Scientist: The target is the putative septation protein SpoVG from Eubacteriales: MNITDIRIRRIYQDTRLKALVSITVDNDLAVHDIKVIEGPERLFVAMPSRREESGTFRDIVHPITPEARQLLEGMILQKYEEHLALLEEEAEQEHRQS

The starting nanobody, numbered sequentially along its chain, is: QVQLVESGGGLVQPGGSLRLSCAASGFSSSGSFIFQMGWFRQAPGQGLEAVAAILIYEDRTYYADSVKGRFTISRDNSKNTLYLQMNSLRAEDTAVYYCAARKGPYSDDDGDWDYWGQGTLVTVSS

Structure prediction before any mutation:
Amino acid sequence: MNITDIRIRRIYQDTRLKALVSITVDNDLAVHDIKVIEGPERLFVAMPSRREESGTFRDIVHPITPEARQLLEGMILQKYEEHLALLEEEAEQEHRQS
Amino acid sequence: QVQLVESGGGLVQPGGSLRLSCAASGFSSSGSFIFQMGWFRQAPGQGLEAVAAILIYEDRTYYADSVKGRFTISRDNSKNTLYLQMNSLRAEDTAVYYCAARKGPYSDDDGDWDYWGQGTLVTVSS
């Protein structure tokens, strides 16, 4: 399984939800509504989920092995940090060019 | 280890109110995040029914149709305490109420809840 694209769709501030993310798998399958969330000790990635009648929120798309989960989470969080750094650089440049 | 302890049950008249609490402990020692918490109930001779649930980090909630508008689930993040405010209580709300929790958005068992309390009895009677 190859993650062939990762897009940061929206950034949030002052909330535990930090970003909405879309990915493309093998250049063929898109997954939307992936979330970057601030947990108690670190950021983590929540997959798209559905509310079930049983009261459970269940992921509709997710990695099924720990290794796949670590890889996917690592790639998404790295992309998030890169995107955030670019936004900070643009903000600093705007201030200096006033 | 994760432990869930319910409190706040008792005898109440129809139309009355109760607030259930669930104190949660041991989460940091588990190495996993608790992702969902909820309340289930079991009336005498009945199966287990999901009453309300909350997706902790996204503030999404579920309520059974039988309790919508009467019950409110909430959580105090600073105290790791889950609440169920039960208003306009009816005789059919009589049951043992259980607090439950699920770890992580990834699970080995679809639909299964990982941790359960021992339950607290709510009796609604004249």

Colleague: Every structure and binding outcome here comes from computational prediction, not measurement.

Scientist: Is it true that p.Gly104Tyr in the binder's CDR3 leaves binding unaffected?

Colleague: No, predicted binding rises, making this the incumbent. The starting design has no reliable placement, whereas Tyr104 lies against target Phe44, Ala46 and Asp59, hydrogen-bonding to that aspartate and the target's Met47 backbone. Its ring and hydroxyl plausibly provide an anchor that glycine cannot.

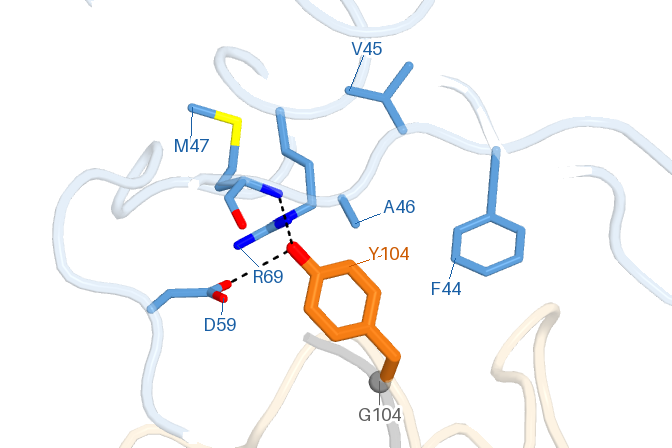
Binder p.Gly104Tyr, old residue gray and new orange, with target Phe44, Ala46, Met47 and Asp59 in blue. Dashes in these pictures mark polar contacts in a single prediction; only those that persist from model to model count as bonds in the text.

Scientist: How's binding affected by p.Ile34Pro, p.Arg102Lys, p.Lys103Ala and p.Tyr104Arg?

Colleague: Negatively, by prediction, so the incumbent stays. No dependable pose remains. Losing the tyrosine anchor is a likely cause, though binder Arg102 also touches target Thr56 and Phe57 in the incumbent.

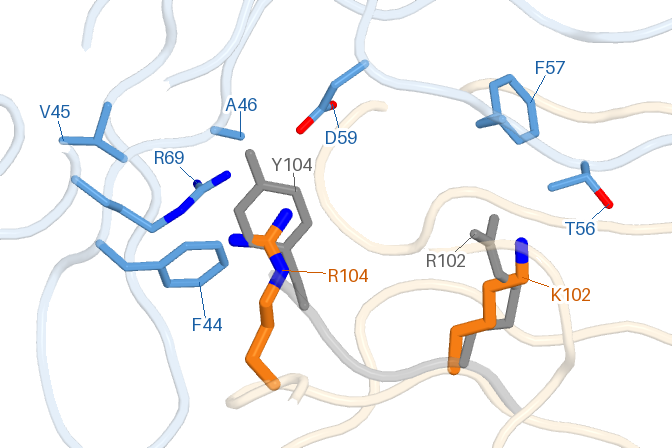
Binder p.Tyr104Arg and p.Arg102Lys overlaid on the earlier pose, with target Phe44, Thr56 and Asp59.

Scientist: What happens when the binder carries p.Tyr62Leu, p.Tyr106Ala and p.Trp113Gln?

Colleague: Binding probably deteriorates, and the placement becomes uncertain. Three aromatics go together: Tyr62 beside target Arg51, Tyr106 against target Phe57 and Asp59, and Trp113, which hydrogen-bonds to target Thr56. Their effects can't be separated.

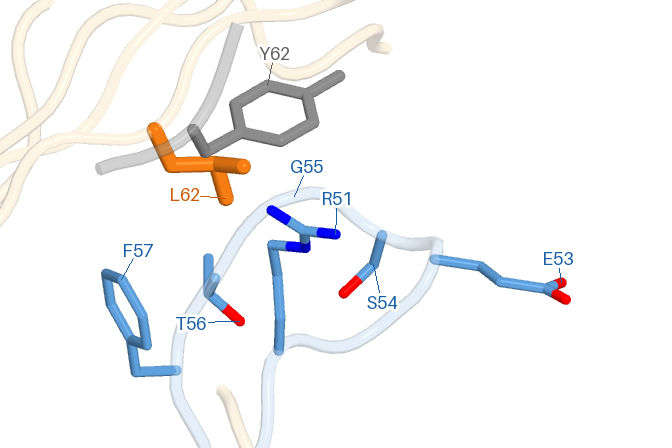
Binder p.Tyr62Leu with target Arg51, Ser54 and Gly55.

Scientist: After p.Leu55Met, p.Ile56Val, p.Arg102Trp and p.Tyr106Phe, how well does it bind?

Colleague: Probably far less well, with no trustworthy pose. The incumbent's Leu55, Arg102 and Tyr106 all meet target Phe57, so reshaping them together may spoil the fit around it.

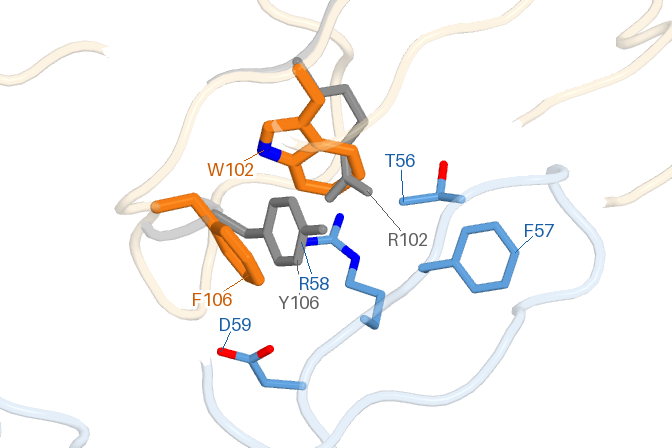
Binder p.Tyr106Phe and p.Arg102Trp with target Thr56, Phe57 and Asp59.

Scientist: Would p.Ile56Val, p.Tyr62Ala, p.Arg102Ile and p.Asp109Leu leave binding unaffected?

Colleague: No, modelled binding rises, and this becomes the incumbent. The pose shifts. In CDR2, Ala62 nestles against target Arg51, Gly55, Thr56 and Phe57, while Ala53 forms a backbone hydrogen bond with target Gly55, suggesting that a smaller residue 62 allows a closer approach. Val56's backbone bonds to target Arg16, and Leu109 finds a hydrophobic partner in target Ile64. Binder position 102 loses its contacts.

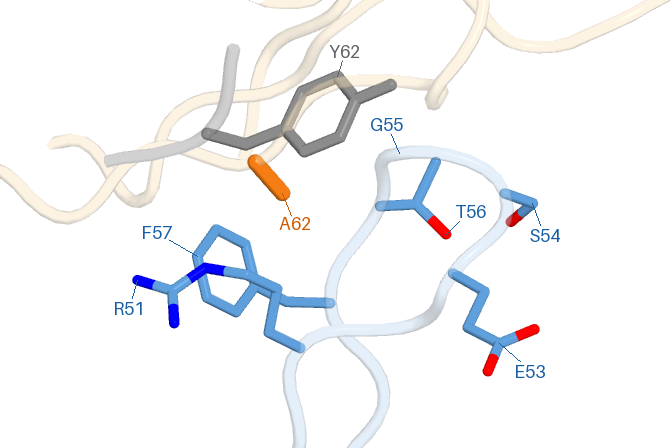
Binder p.Tyr62Ala with target Arg51, Gly55, Thr56 and Phe57.

Scientist: How's binding affected by p.Phe35Tyr, p.Ala62Tyr, p.Ser107Asp and p.Leu109Asp?

Colleague: Negatively, the prediction says. Binder Tyr35 reaches target Phe44, but binder Ala53 loses its hold on target Gly55 and Thr56. The restored ring at 62 may wedge those segments apart.

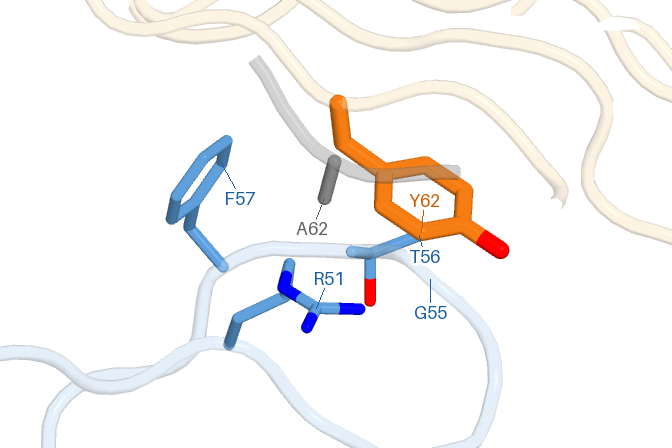
Binder p.Ala62Tyr with target Arg51, Gly55 and Phe57.

Scientist: What happens with p.Ser30Asp and p.Phe35Leu in CDR1?

Colleague: Binding probably improves, and both carry forward. Leu35 rests against target Phe44, where phenylalanine has no lasting contact, perhaps because leucine fits more easily beside that ring. Binder Asp30 makes no consistent contact, though it could contribute indirectly.

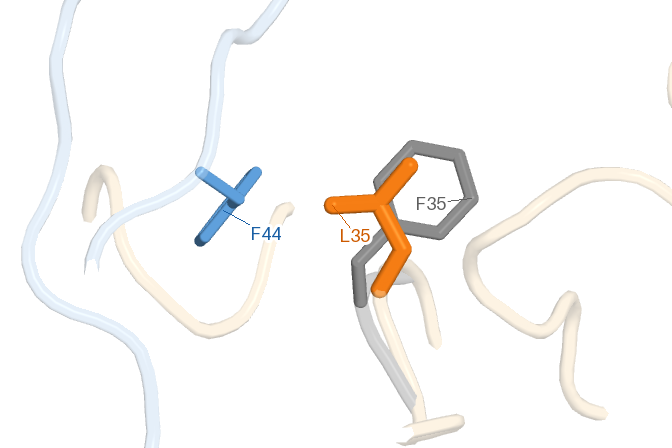
Binder p.Phe35Leu with target Phe44.

Scientist: After p.Leu55Arg, p.Thr61Ser and p.Tyr104Val, how well does it bind?

Colleague: Probably much less well, despite a salt bridge from Arg55 to target Asp59. The incumbent's Tyr104 now touches target Phe44 and hydrogen-bonds to target Glu73; valine does neither, meeting target Arg69 instead. Binder Leu35 also leaves Phe44, while Ser61 keeps the backbone bond to target Arg51.

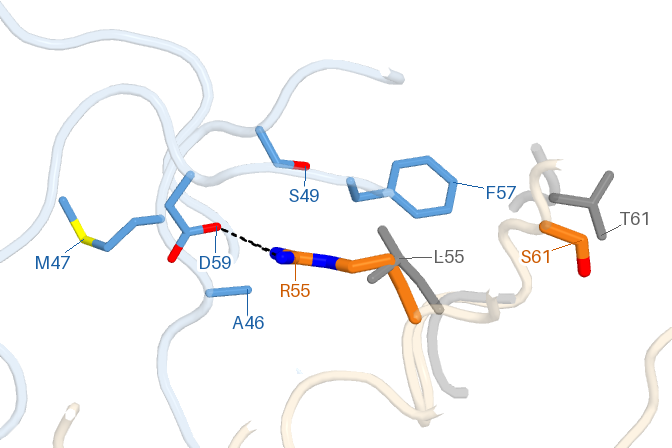
Binder p.Leu55Arg and p.Thr61Ser with target Ser49, Phe57 and Asp59.

Scientist: Is binding unaffected by p.Ala53Gln and p.Pro105Tyr?

Colleague: No, predicted binding drops sharply. Gln53 bonds to the backbone of target Ser54, replacing alanine's backbone pairing with target Gly55, and Tyr105 loses proline's contact with target Arg69. The pose moves, and binder Thr61 releases target Arg51. Added bulk at either site could be responsible.

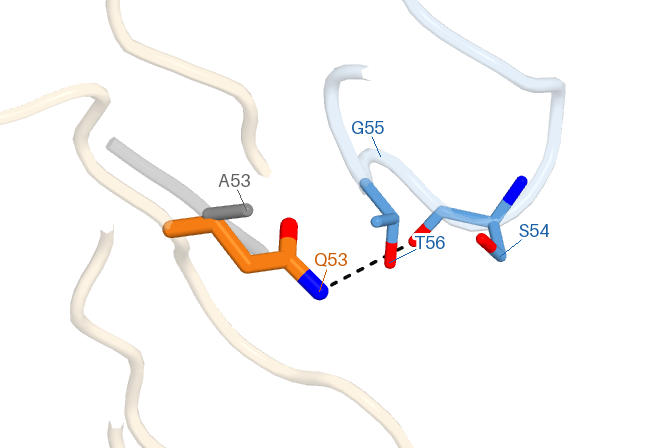
Binder p.Ala53Gln with target Ser54, Gly55 and Thr56.

Scientist: How's binding affected by p.Ser28Thr, p.Ile34Pro and p.Lys103Leu?

Colleague: Positively, as computed, giving a new incumbent. None of these positions steadily touches the target before or after, so direct contacts don't explain it. The loops may settle differently: binder Tyr106 takes over from Pro105 in packing against target Arg69.

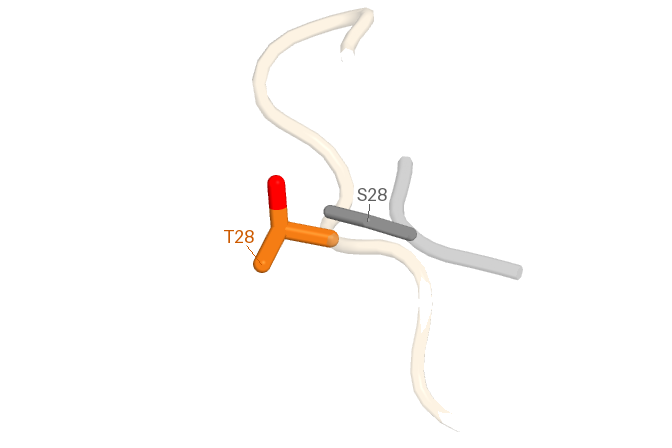
Binder p.Ser28Thr, with no target residue near enough to draw.

Scientist: What happens when the binder carries p.Leu55Val alone?

Colleague: Binding probably deteriorates greatly. Valine still touches target Phe57, but binder Tyr57 moves its packing from target Arg16, Gly39 and Pro40 to Ile37 and Ala46. A shorter side chain, branched nearer the backbone, may reposition this stretch of CDR2.

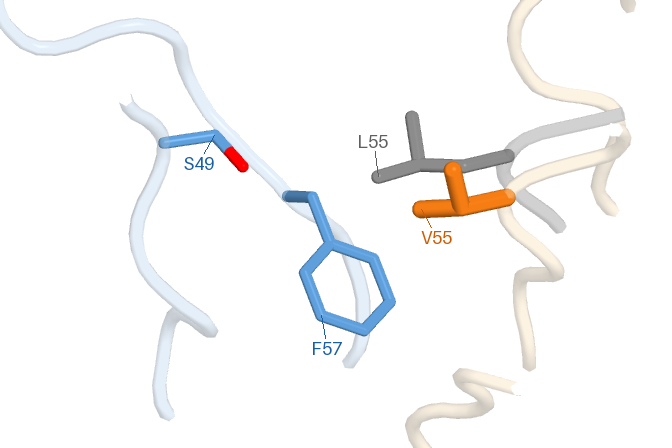
Binder p.Leu55Val with target Ser49 and Phe57.

Scientist: After p.Ser107Asn, p.Asp108Tyr and p.Leu109Asp, how well does it bind?

Colleague: Probably about as well as before, so the incumbent stays. Asn107 keeps target Pro66 but loses Thr65, binder position 108 still only grazes the surface, and Asp109 gives up target His62 and Ile64. This part of CDR3 seems tolerant.

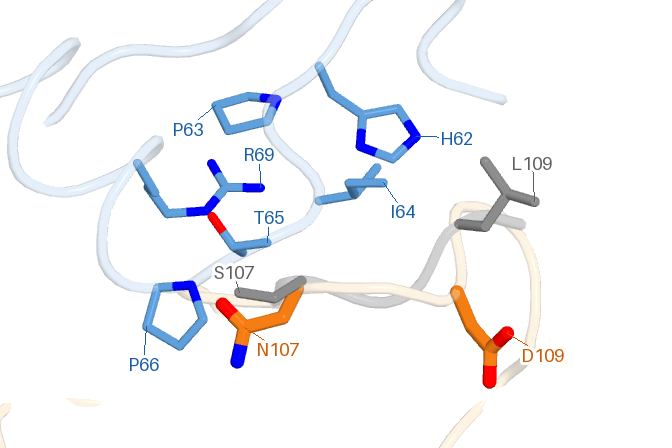
Binder p.Ser107Asn and p.Leu109Asp with target His62, Ile64, Thr65 and Pro66.

Scientist: Would p.Gln36Leu and p.Leu55Ile leave binding unaffected?

Colleague: No, it's expected to fall steeply. Both still touch target Phe57, but leucine cannot make Gln36's hydrogen bond to that residue's backbone. Binder Tyr57 switches partners just as it does with Val55, hinting that the branching shared by valine and isoleucine fits poorly.

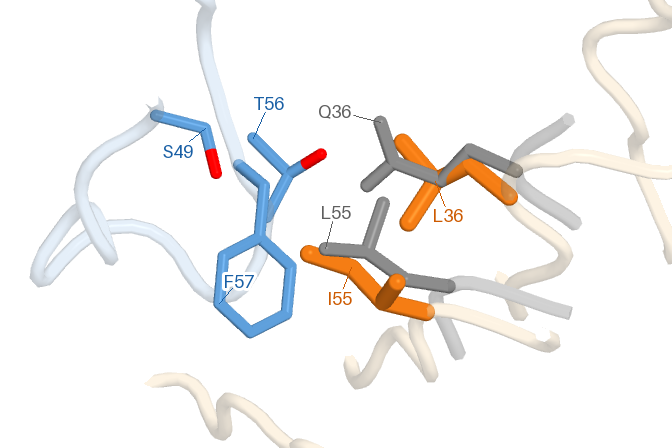
Binder p.Gln36Leu and p.Leu55Ile with target Ser49, Thr56 and Phe57.

Scientist: How's binding affected by p.Leu35Tyr, p.Ala62Tyr and p.Leu109Asp?

Colleague: Very negatively, by prediction. Tyr35 retains target Phe44, but Tyr62 lacks alanine's contact with target Thr56, and binder Ala53 again loses its backbone bond. Asp109 lets go of target Ile64, yet it is tolerated in the step with Asn107, so suspicion leans toward position 62.

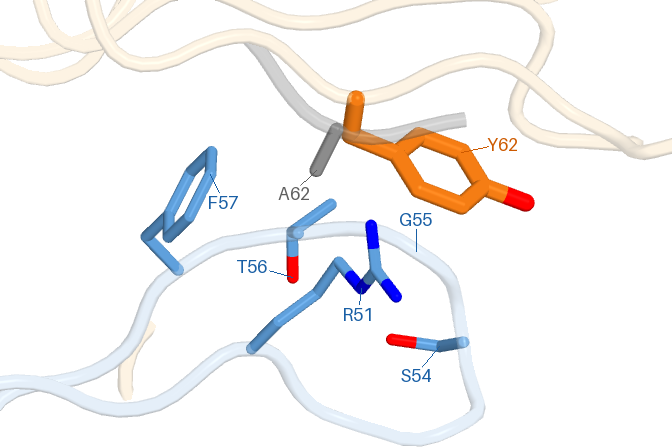
Binder p.Ala62Tyr with target Arg51, Gly55, Thr56 and Phe57.

Scientist: What happens with p.Leu55Phe, p.Glu58Asp, p.Arg60Lys and p.Thr61Ser?

Colleague: Binding probably deteriorates badly, and no convincing pose emerges. These CDR2 substitutions preserve charge but alter shape. Phenylalanine may crowd target Phe57, and aspartate may be too short for Glu58's salt bridge to target Lys35.

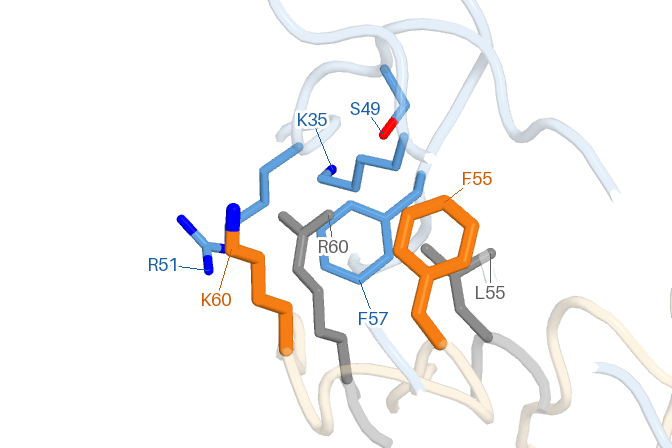
Binder p.Arg60Lys and p.Leu55Phe with target Lys35, Arg51 and Phe57.

Scientist: After p.Glu58Thr, p.Asp59Gly, p.Tyr104Phe and p.Ser107Asp, how well does it bind?

Colleague: Probably far less well. Two salt bridges vanish, binder Glu58 to target Lys35 and binder Asp59 to target Arg16. Phe104 keeps target Phe44 but has no hydroxyl for Glu73, and Asp107 loses serine's packing against target Thr65 and Pro66. Any of these losses could matter.

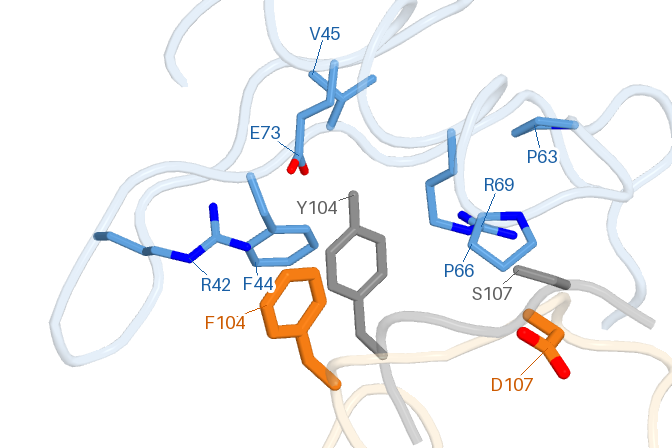
Binder p.Tyr104Phe and p.Ser107Asp with target Phe44, Pro66, Arg69 and Glu73.

Scientist: Is it true that p.Leu35Tyr, p.Ala62Tyr, p.Ser107Asp and p.Leu109Asp leave binding unaffected?

Colleague: No, modelled binding drops heavily. Tyr35 adds a hydrogen bond to target Asp59, but binder Ala53 and Thr61 lose their backbone bonds to target Gly55 and Arg51. That again fits crowding by Tyr62, without isolating it.

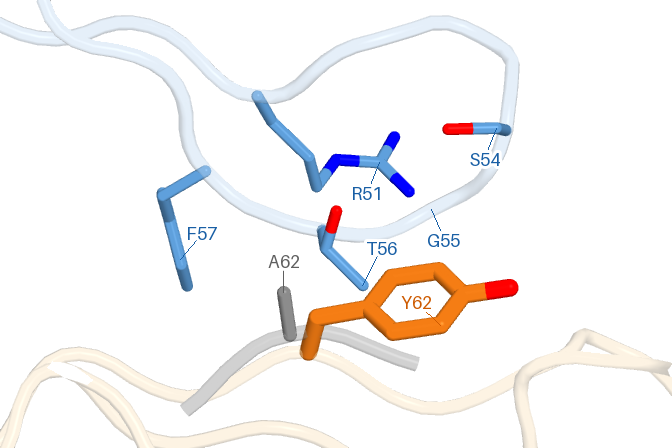
Binder p.Ala62Tyr with target Arg51, Ser54, Gly55 and Phe57.

Scientist: How's binding affected by p.Ala62Met and p.Tyr106Val?

Colleague: Very negatively in the prediction, which leaves the placement unresolved. Methionine may overfill alanine's space by target Gly55 and Thr56. Valine lacks Tyr106's hydroxyl for target Asp59 and its ring for target His62 and Arg69.

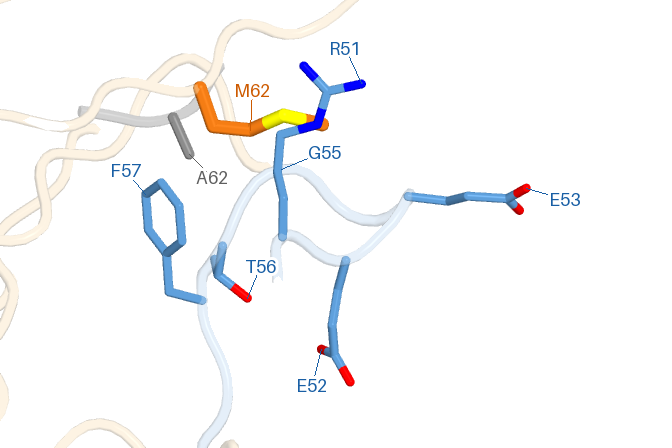
Binder p.Ala62Met with target Arg51, Gly55, Thr56 and Phe57.

Scientist: What happens with p.Phe33Gly, p.Gln36Phe and p.Arg60Leu?

Colleague: Binding probably deteriorates severely, with no reliable pose. Removing Arg60 might ease repulsion from target Lys35 and Arg51, but this step also sacrifices Phe33's ring against target Pro40 and Phe44, and Gln36's hydrogen bond to target Phe57.

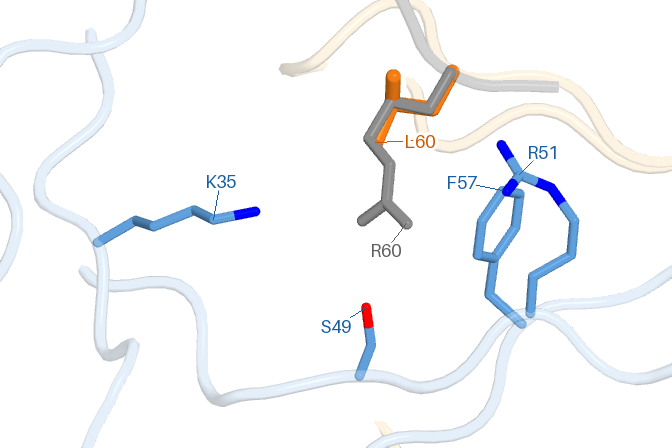
Binder p.Arg60Leu overlaid on the earlier pose, with target Lys35, Arg51 and Phe57.

Scientist: Which design is best overall?

Colleague: The incumbent carrying p.Ser28Thr, p.Ser30Asp, p.Ile34Pro, p.Phe35Leu, p.Ile56Val, p.Tyr62Ala, p.Arg102Ile, p.Lys103Leu, p.Gly104Tyr and p.Asp109Leu. It has a confidently modelled interface and is predicted to bind far better than the start: QVQLVESGGGLVQPGGSLRLSCAASGFTSDGSFPLQMGWFRQAPGQGLEAVAAILVYEDRTAYADSVKGRFTISRDNSKNTLYLQMNSLRAEDTAVYYCAAILYPYSDLDGDWDYWGQGTLVTVSS

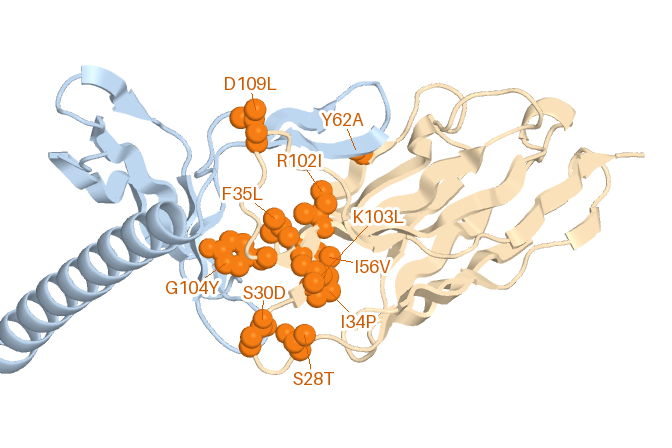
The whole final complex, target pale blue and binder pale orange, with side chains that differ from the start as orange spheres.

Scientist: So what does this target want from a binder?

Colleague: The predictions favor packing around two target phenylalanines. Phe44 takes binder Phe33, Leu35, Tyr57 and Tyr104, while target Phe57 takes binder Leu55 and a hydrogen-bonding Gln36. Only Tyr104 and Leu55 are supported by single substitutions; the rest is inferred from contacts and combined changes.

They also favor small alanines at binder 53 and 62 beside target Gly55 and Thr56, acidic side chains at binder 58 and 59 facing target Lys35 and Arg16, and tyrosines at binder 104 and 106 for target Glu73 and Asp59. Binder positions 107 to 109 look more forgiving. The predictions argue against replacing Leu55, even conservatively, enlarging either alanine, or stripping away those acidic groups and tyrosine hydroxyls.